Substitutions in a nanobody designed against an IclR family regulator

The nanobody covers a patch of helix and neighboring loops, with both charged and nonpolar side chains, on an IclR family transcriptional regulator domain-containing protein from Actinomycetes. All structures and binding effects here are computed, and only experiments could confirm them.

Target sequence: PQTLVTDVGVRLPAHLTATGRAILAHLSRPHVRALFPGPAAFPMRTDRGPAGPAQLRQLLRAETERGWAVEDGYVTAGFATVADAVFDHGGHPIAAVGVTLRHHCPDDAIECGQTWPQLAGRVKVTAAALTAALHGRRGGS

Starting nanobody: EVQLVESGGGLVQAGESLRLSCAASGSLSSVDSVGWYRQPPGKQREGVAAIIDGVTKRYAESVKGRFAISKANAKNTVYLQMNSLRPEDTAVYYCKVQKGDNFYWGQGTQVTVSS

Structure prediction before any mutation:
Amino acid sequence: PQTLVTDVGVRLPAHLTATGRAILAHLSRPHVRALFPGPAAFPMRTDRGPAGPAQLRQLLRAETERGWAVEDGYVTAGFATVADAVFDHGGHPIAAVGVTLRHHCPDDAIECGQTWPQLAGRVKVTAAALTAALHGRRGGS
Amino acid sequence: EVQLVESGGGLVQAGESLRLSCAASGSLSSVDSVGWYRQPPGKQREGVAAIIDGVTKRYAESVKGRFAISKANAKNTVYLQMNSLRPEDTAVYYCKVQKGDNFYWGQGTQVTVSS
């Protein structure tokens, strides 16, 4: 995967992308609310994904506890992304590493769209290596 | 170590509705998924409905438009609203929660739909 150094000037990280939410999950709740204050801040691309502040908060809480972000068909049907954040020396999330895979869920599969923990493990190793190269540290340690 | 207890099963006639509840002993606000499964008589357990990552709802084709899953985090409870019930919906219904690498199952509640 490509090394990503995302410009901190991205003011409205995408609520639909795993890379965007990997960053959002490490921002304060007031900061996230400022970026996503109401329904107009939640344009949707498919019938999947968080469409409002309460749904975004629930998803970010789960992703924070899990330790990585997942997006499955929120942007493009048939594609999923697993992502984790890269941190600067102050512990701020400044970029994310993501891997996109083709994933097609038949209509009768109710828990198709797993969290891909083995793939996430590899993403996290890469994200940690980038954080170390930037002399950064993961927040909350 | 989430304990799950289902309730709301029973005997109903075809066309009627039931609402199943699954009470959790711990918080559901950060779990990876919640779901309902069922085991019809003489058959293997099959998926019915799930909420993935707290936002995406999925349903088995046989229940789409008739069943609705929801989660009330303040009550640590998952629900399955079952409308327009059919005899083929007869099964033991199980609640499942996934948190990280751990899966938690309830004891099941019997739903019997008579013609």

Residues are numbered sequentially along each chain, without an antibody numbering scheme. Of the nanobody's binding loops, CDR1 initially meets the target helix at Arg61, Glu65 and Arg66, CDR2 reaches from target Gln55 and Leu59 to Ile110 and Glu111, and CDR3 forms salt bridges with target Glu65 and Glu111.

Variant 1. The substitution is isoleucine 52 to serine in CDR2, where Ile52 rests against target Glu111. The modelled interface is essentially unchanged, and the starting design is retained. Ser52 only grazes the target loop from Ile110 to Gly113, while binder Ser29 gains contact with target Arg61.

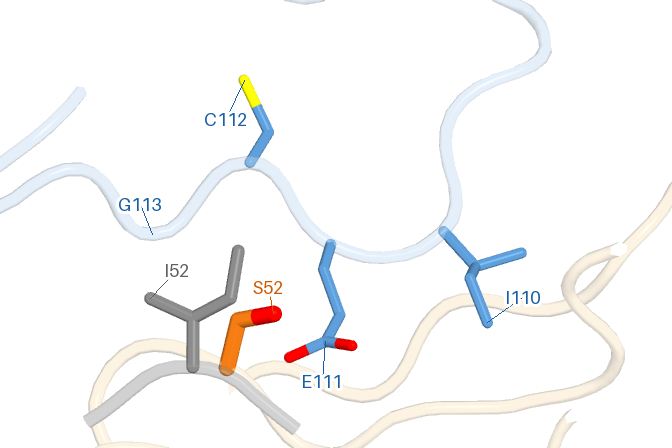
Isoleucine 52 to serine near target Ile110 to Gly113, with the old side chain gray, the new one orange and target residues blue. Here and below, any dashes link polar atoms that lie close in one sampled model; the text counts only contacts that most of the models share.

Variant 2. Serine 29 to isoleucine is combined with aspartate 53 to leucine and arginine 58 to lysine. Ser29 grazes target Gln58 and Arg61, Asp53 contacts target Leu59, and Arg58 hydrogen-bonds to the backbone of target Ala109. The modelled interface improves, making this the best design so far. Ile29 lies along target Arg61, Ala62 and Glu65, Leu53 meets target Val70, and Lys58 meets target Ile110. Added nonpolar packing may outweigh the loss of salt bridges from binder Asp32 and Lys99, although the individual contributions are not separated.

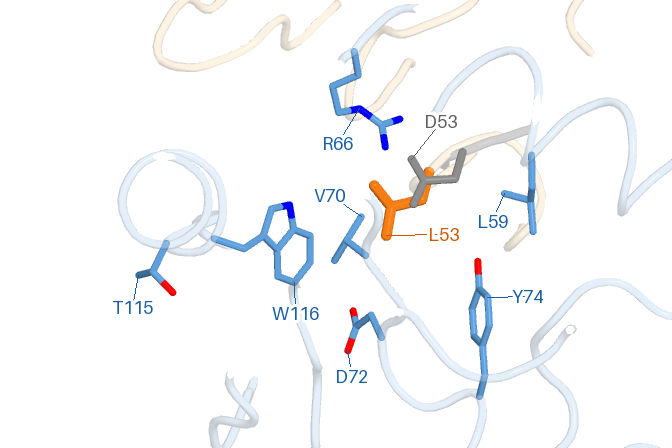
Aspartate 53 to leucine, with target residues including Leu59, Val70 and Trp116.

Variant 3. This variant changes serine 27 to glycine and leucine 53 to phenylalanine. Ser27 skims target Glu65, and Leu53 contacts target Val70. The predicted loss is large. No reliable binding arrangement emerges, so contacts offer no explanation, though the aromatic ring may be too bulky.

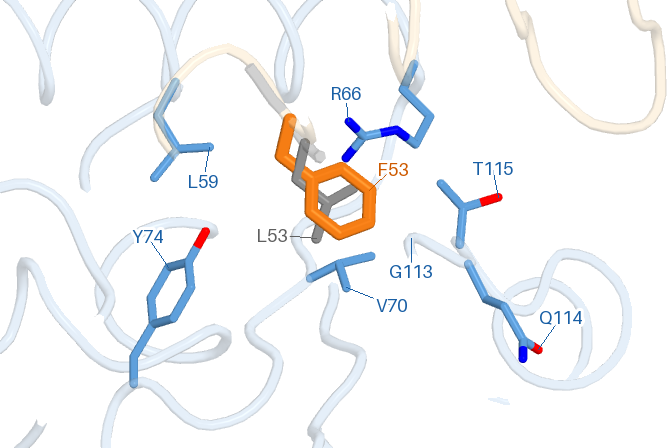
Leucine 53 to phenylalanine among target Leu59, Arg66, Val70 and Tyr74.

Variant 4. The substitutions are serine 33 to aspartate, alanine 50 to phenylalanine and lysine 96 to aspartate. The original residues all engage target Glu111, through a hydrogen bond, packing and a salt bridge, respectively. The combination is computed to be highly unfavorable, and the nanobody cannot be placed with confidence. The new carboxylates plausibly repel that glutamate, and Phe50 may crowd it.

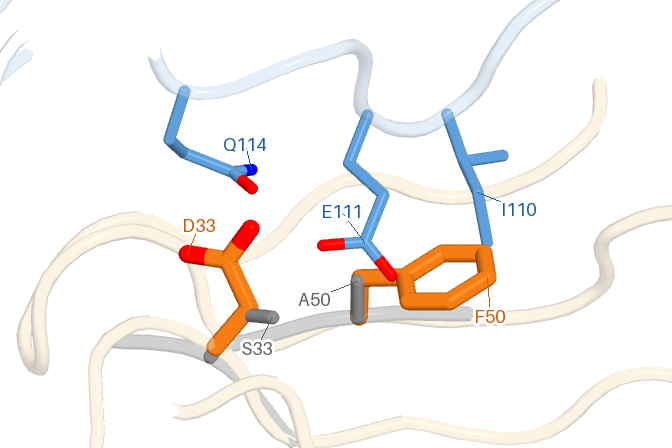
Serine 33 to aspartate and alanine 50 to phenylalanine, superimposed on the earlier pose beside target Ile110, Glu111 and Gln114.

Variant 5. Isoleucine 29 to aspartate accompanies tyrosine 59 to tryptophan and phenylalanine 103 to serine. Ile29 lies along the target helix, Tyr59 grazes target Ile110, and Phe103 has no persistent contact. The modelled interface deteriorates. Asp29 forms a salt bridge with target Arg61 but leaves Ala62 and Glu65, and binder Ser30 and Gly54 lose backbone hydrogen bonds. The charge pair seems a poor replacement for these contacts.

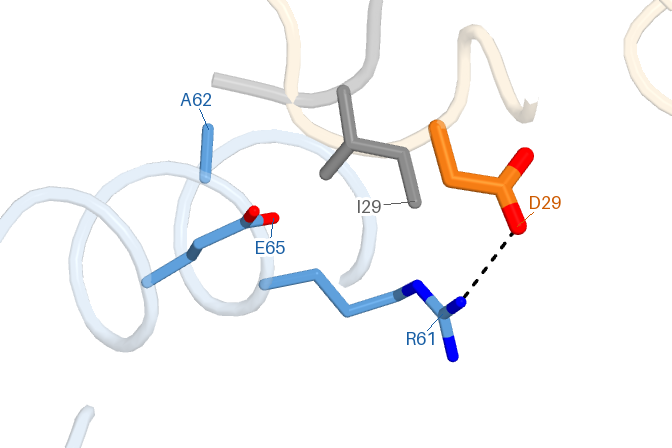
Isoleucine 29 to aspartate beside target Arg61, Ala62 and Glu65.

Variant 6. Here the changes are serine 27 to methionine, serine 33 to isoleucine and leucine 53 to isoleucine. Ser27 skims target Glu65, Ser33 hydrogen-bonds to target Glu111, and Leu53 contacts target Val70. A large predicted loss follows, with no dependable structure of the complex. Removing the Ser33 hydroxyl and altering the branching at position 53 are both possible causes.

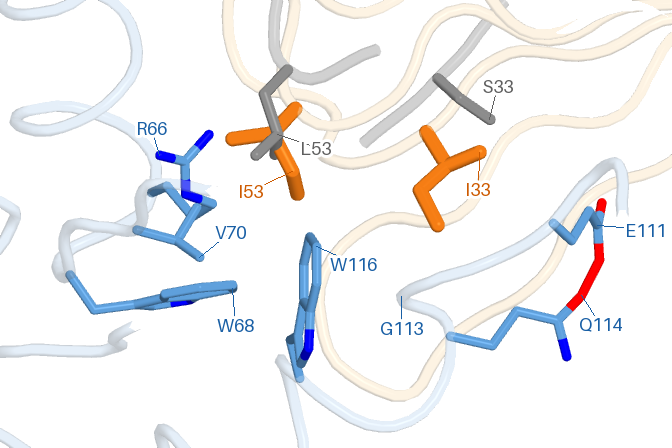
Leucine 53 to isoleucine and serine 33 to isoleucine, with target Val70, Glu111 and Trp116.

Variant 7. Valine 55 to isoleucine is paired with phenylalanine 103 to tyrosine. Val55 in CDR2 touches target Leu59, whereas Phe103 in CDR3 has no stable partner. The modelled interface improves greatly, and both substitutions are carried forward. Ile55 spans target Gly49, Pro50, Gln55 and Leu59, while Tyr103 only brushes target Gly113 and Gln114. The extra carbon of isoleucine probably fills space between the target's loop and helix.

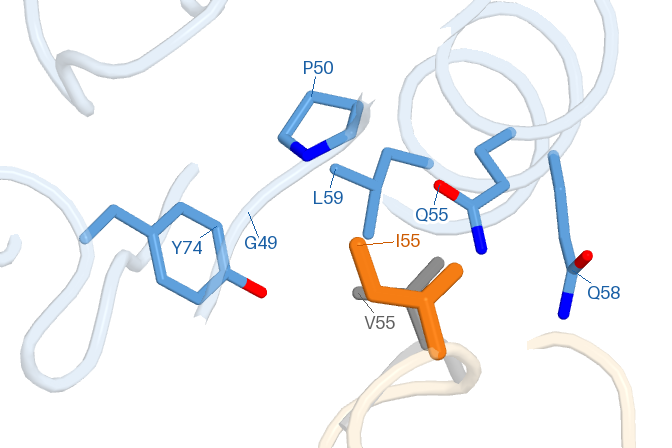
Valine 55 to isoleucine among target Gly49, Pro50, Gln55 and Leu59.

Variant 8. Glycine 54 to proline alters a CDR2 residue that makes a backbone hydrogen bond to target Gln58. The substitution is computed to be unfavorable. Pro54 contacts target Leu59 and Ala62, but the bond disappears, and binder Leu53 and Thr56 lose packing. Proline lacks an amide hydrogen and restricts the backbone, which may unsettle this loop.

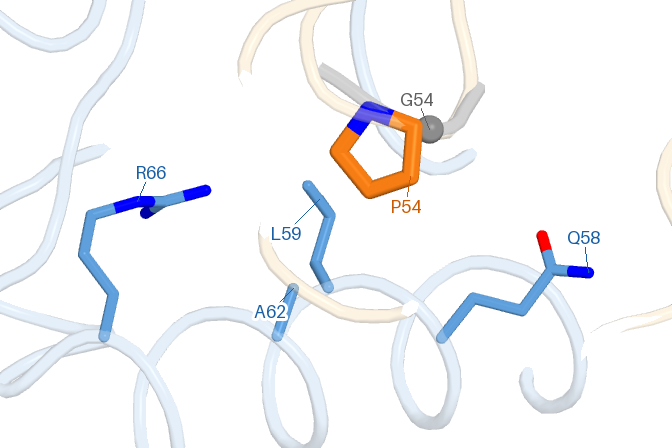
Glycine 54 to proline near target Gln58, Leu59, Ala62 and Arg66.

Variant 9. This variant changes threonine 56 to serine and tyrosine 103 to arginine. Thr56 rests against target Arg48, and Tyr103 brushes target Gly113 and Gln114. The result is a predicted loss. Ser56 makes only glancing contact with target Arg48 and Tyr74, and Arg103 finds no lasting partner, so reduced contact at either site could be responsible.

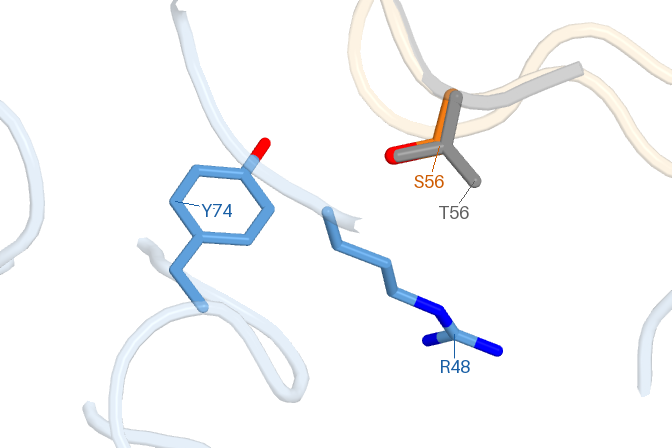
Threonine 56 to serine beside target Arg48 and Tyr74.

Variant 10. Serine 30 to asparagine is combined with leucine 53 to isoleucine. Ser30 touches target Ala62 and hydrogen-bonds to target Glu65, while Leu53 contacts target Val70 and Trp116. The modelled interface deteriorates sharply. Asn30 loses the hydrogen bonds, whereas Ile53 keeps both partners and adds a backbone hydrogen bond to target Tyr74. The contacts implicate position 30 without excluding position 53.

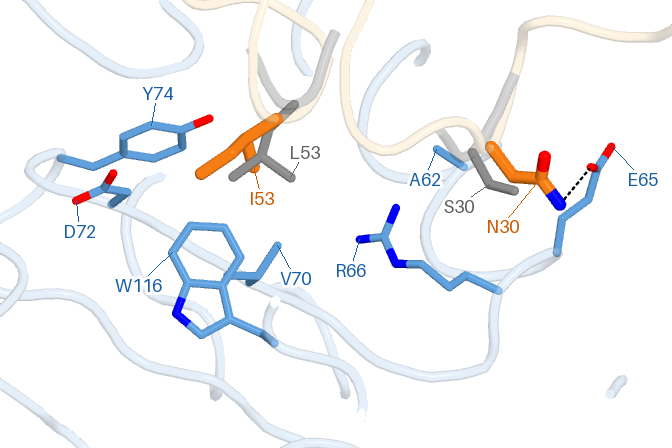
Leucine 53 to isoleucine and serine 30 to asparagine, with target Ala62, Glu65, Val70 and Trp116.

Variant 11. Serine 30 to asparagine is made alone, again replacing the hydrogen-bond partner of target Glu65. It is computed to be unfavorable. Asn30 retains only packing against target Ala62, suggesting that the longer amide cannot reproduce serine's geometry. The milder loss than in variant 10 implies that Ile53 also carries a cost there.

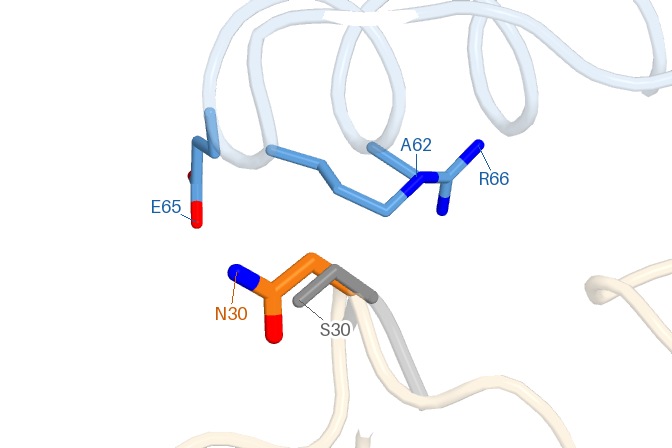
Serine 30 to asparagine beside target Ala62, Glu65 and Arg66.

Variant 12. The substitutions are isoleucine 55 to valine and tyrosine 59 to arginine. Ile55 bridges the target's loop and helix, and Tyr59 grazes target Ile110. There is a large predicted loss. Val55 gives up target Gly49 and Pro50, Arg59 remains peripheral, and binder Ile52, Leu53 and Thr56 all lose contacts, consistent with a general loosening of CDR2.

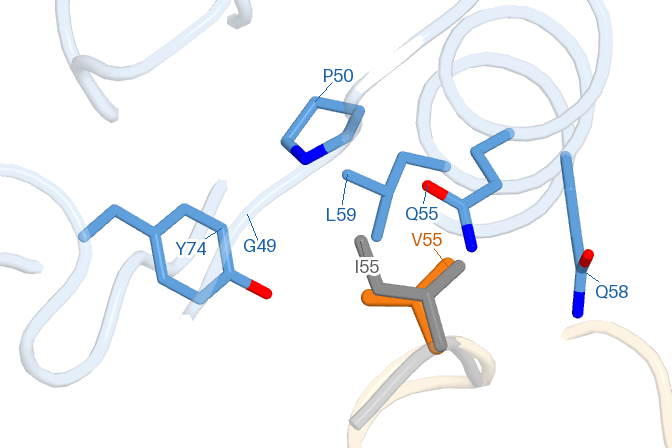
Isoleucine 55 to valine among target Gly49, Pro50, Gln55 and Leu59.

Variant 13. Serine 30 to glycine changes the CDR1 residue lying against target Ala62 and Glu65. The modelled interface deteriorates. Gly30 makes only a backbone hydrogen bond to target Arg66. Together with the asparagine result, this suggests that the site suits a small hydroxyl-bearing side chain.

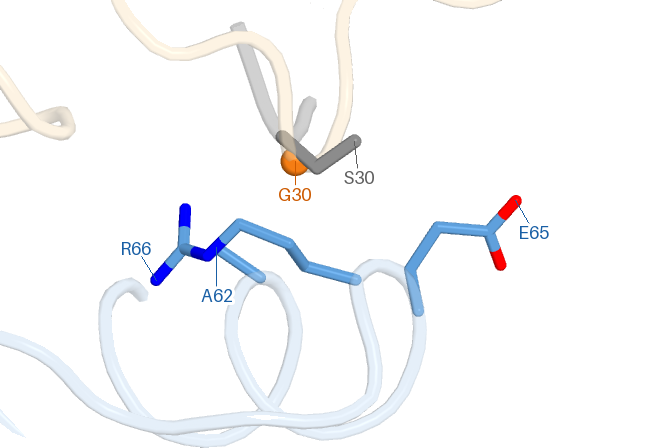
Serine 30 to glycine beside target Ala62, Glu65 and Arg66.

Variant 14. Isoleucine 29 to serine restores the starting residue where Ile29 covers target Arg61, Ala62 and Glu65. The reversal is computed to be strongly unfavorable. Ser29 hydrogen-bonds to target Glu65 but gives up the packing, so nonpolar coverage of the helix appears to matter more than an added polar bond.

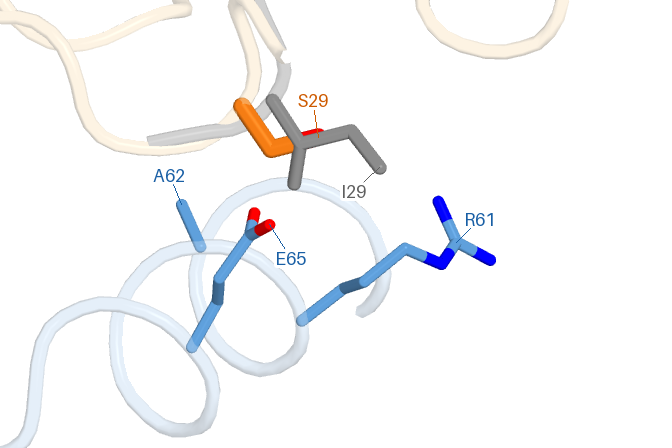
Isoleucine 29 to serine beside target Arg61, Ala62 and Glu65.

Variant 15. Isoleucine 29 to glutamate accompanies tyrosine 59 to histidine and glutamine 98 to leucine. Ile29 covers the target helix, Tyr59 grazes target Ile110, and Gln98 contacts target Gln114. The outcome is a predicted loss. Glu29 forms a salt bridge with target Arg61, but binder Ser30 loses its bonds to target Glu65, and Leu98 has no stable contact. As with aspartate, reduced helix coverage may contribute.

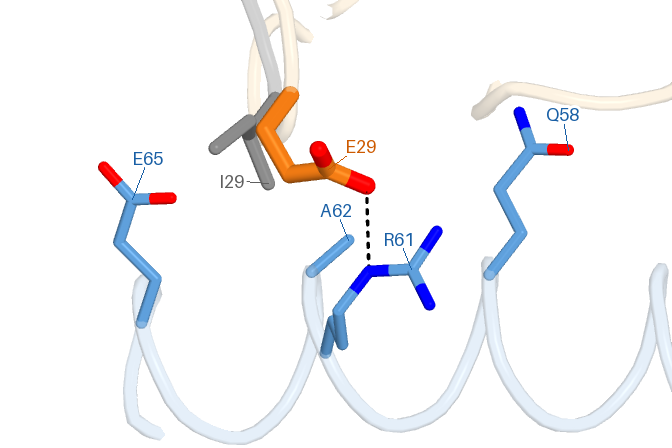
Isoleucine 29 to glutamate near target Gln58, Arg61, Ala62 and Glu65.

Variant 16. Aspartate 101 to glycine changes a CDR3 residue that skims target Pro117 and Gln118. A predicted gain makes this the best design so far. Gly101 itself scarcely reaches target Pro117, but binder Gln98 exchanges packing against target Gln114 for a hydrogen bond to target Glu111. The benefit may be indirect, through greater loop freedom or removal of a negative charge.

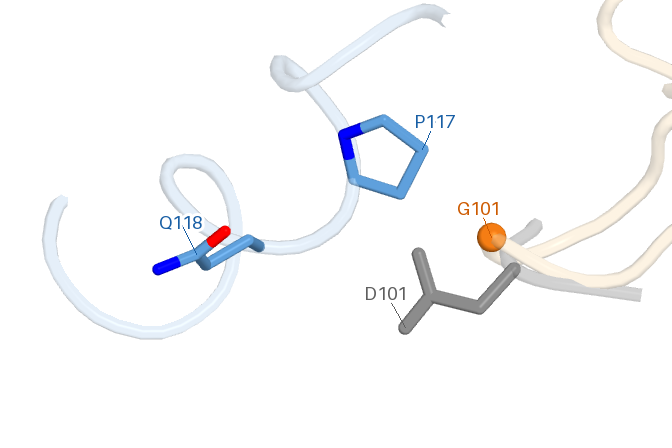
Aspartate 101 to glycine beside target Pro117 and Gln118.

Variant 17. Serine 30 to glycine is paired with glutamine 98 to phenylalanine. Ser30 now hydrogen-bonds to target Glu65 and Arg66, and Gln98 to target Glu111. The modelled interface deteriorates markedly. Gly30 keeps only the backbone bond to target Arg66, and Phe98 lies against target Gln114 and Pro117. This new packing apparently cannot offset the hydrogen bonds lost to both glutamates.

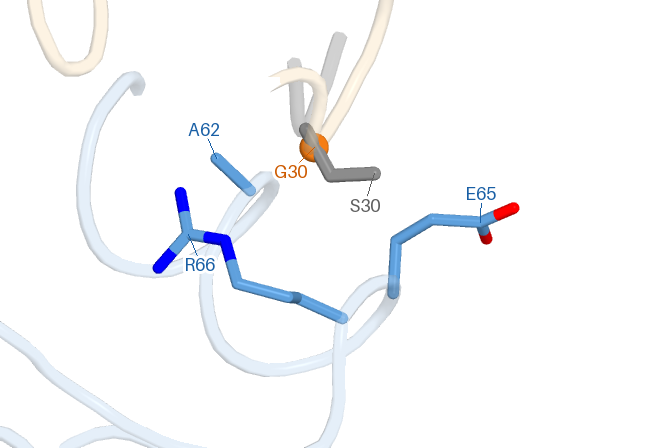
Serine 30 to glycine, with target Ala62, Glu65 and Arg66.

Variant 18. Isoleucine 55 to valine is made alone, where Ile55 contacts target Gly49, Pro50, Gln55, Leu59 and Tyr74. The change is computed to be unfavorable. Val55 no longer reaches target Pro50 or Tyr74, supporting the inference that the longer side chain fills this site better.

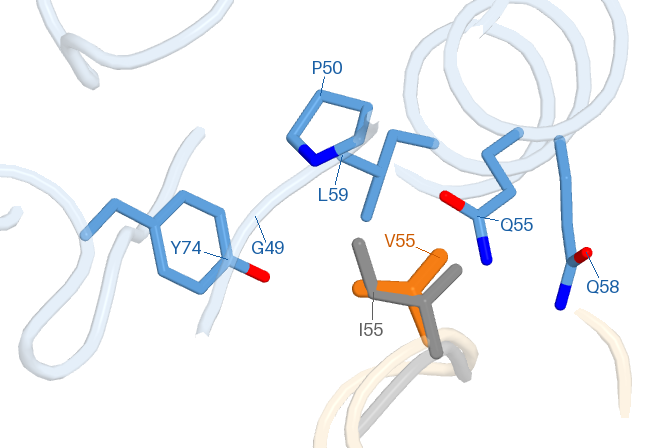
Isoleucine 55 to valine, with target Gly49, Pro50, Leu59 and Tyr74.

The best design overall is variant 16, with a confidently modelled interface and a large predicted gain over the start. It carries Ile29, Leu53, Ile55, Lys58, Gly101 and Tyr103.

Final nanobody: EVQLVESGGGLVQAGESLRLSCAASGSLISVDSVGWYRQPPGKQREGVAAIILGITKKYAESVKGRFAISKANAKNTVYLQMNSLRPEDTAVYYCKVQKGGNYYWGQGTQVTVSS

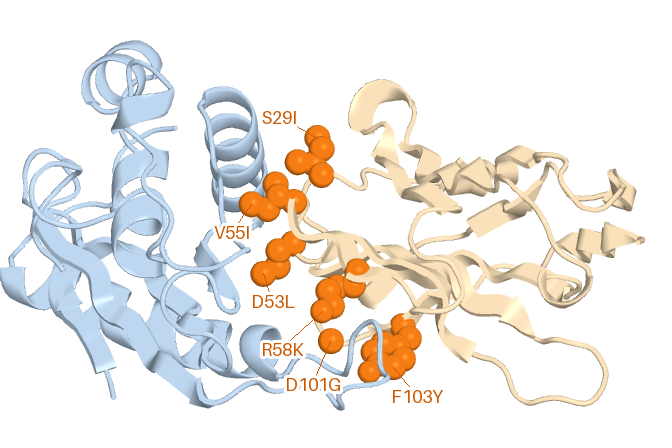
The final complex, with the target pale blue, the nanobody pale orange and side chains that differ from the start as orange spheres.

Against this target, the predictions favor closely fitted aliphatic side chains on the binder: Ile29 along target Arg61, Ala62 and Glu65, Leu53 against target Val70 and Trp116, and Ile55 among target Pro50, Leu59 and Tyr74. They also favor a small hydroxyl at binder position 30 for target Glu65, and glycine at binder positions 54 and 101. Target Glu111 is held by hydrogen-bond donors and a positive charge from binder Ser33, Tyr37, Gln98 and Lys96, although none is tested alone. In the binder, the predictions argue against serine or acidic residues at 29, asparagine or glycine at 30, proline at 54 and a shorter side chain at 55. Less certainly, because the evidence comes from combined substitutions, they discourage reshaping Leu53 or placing negative charge beside target Glu111.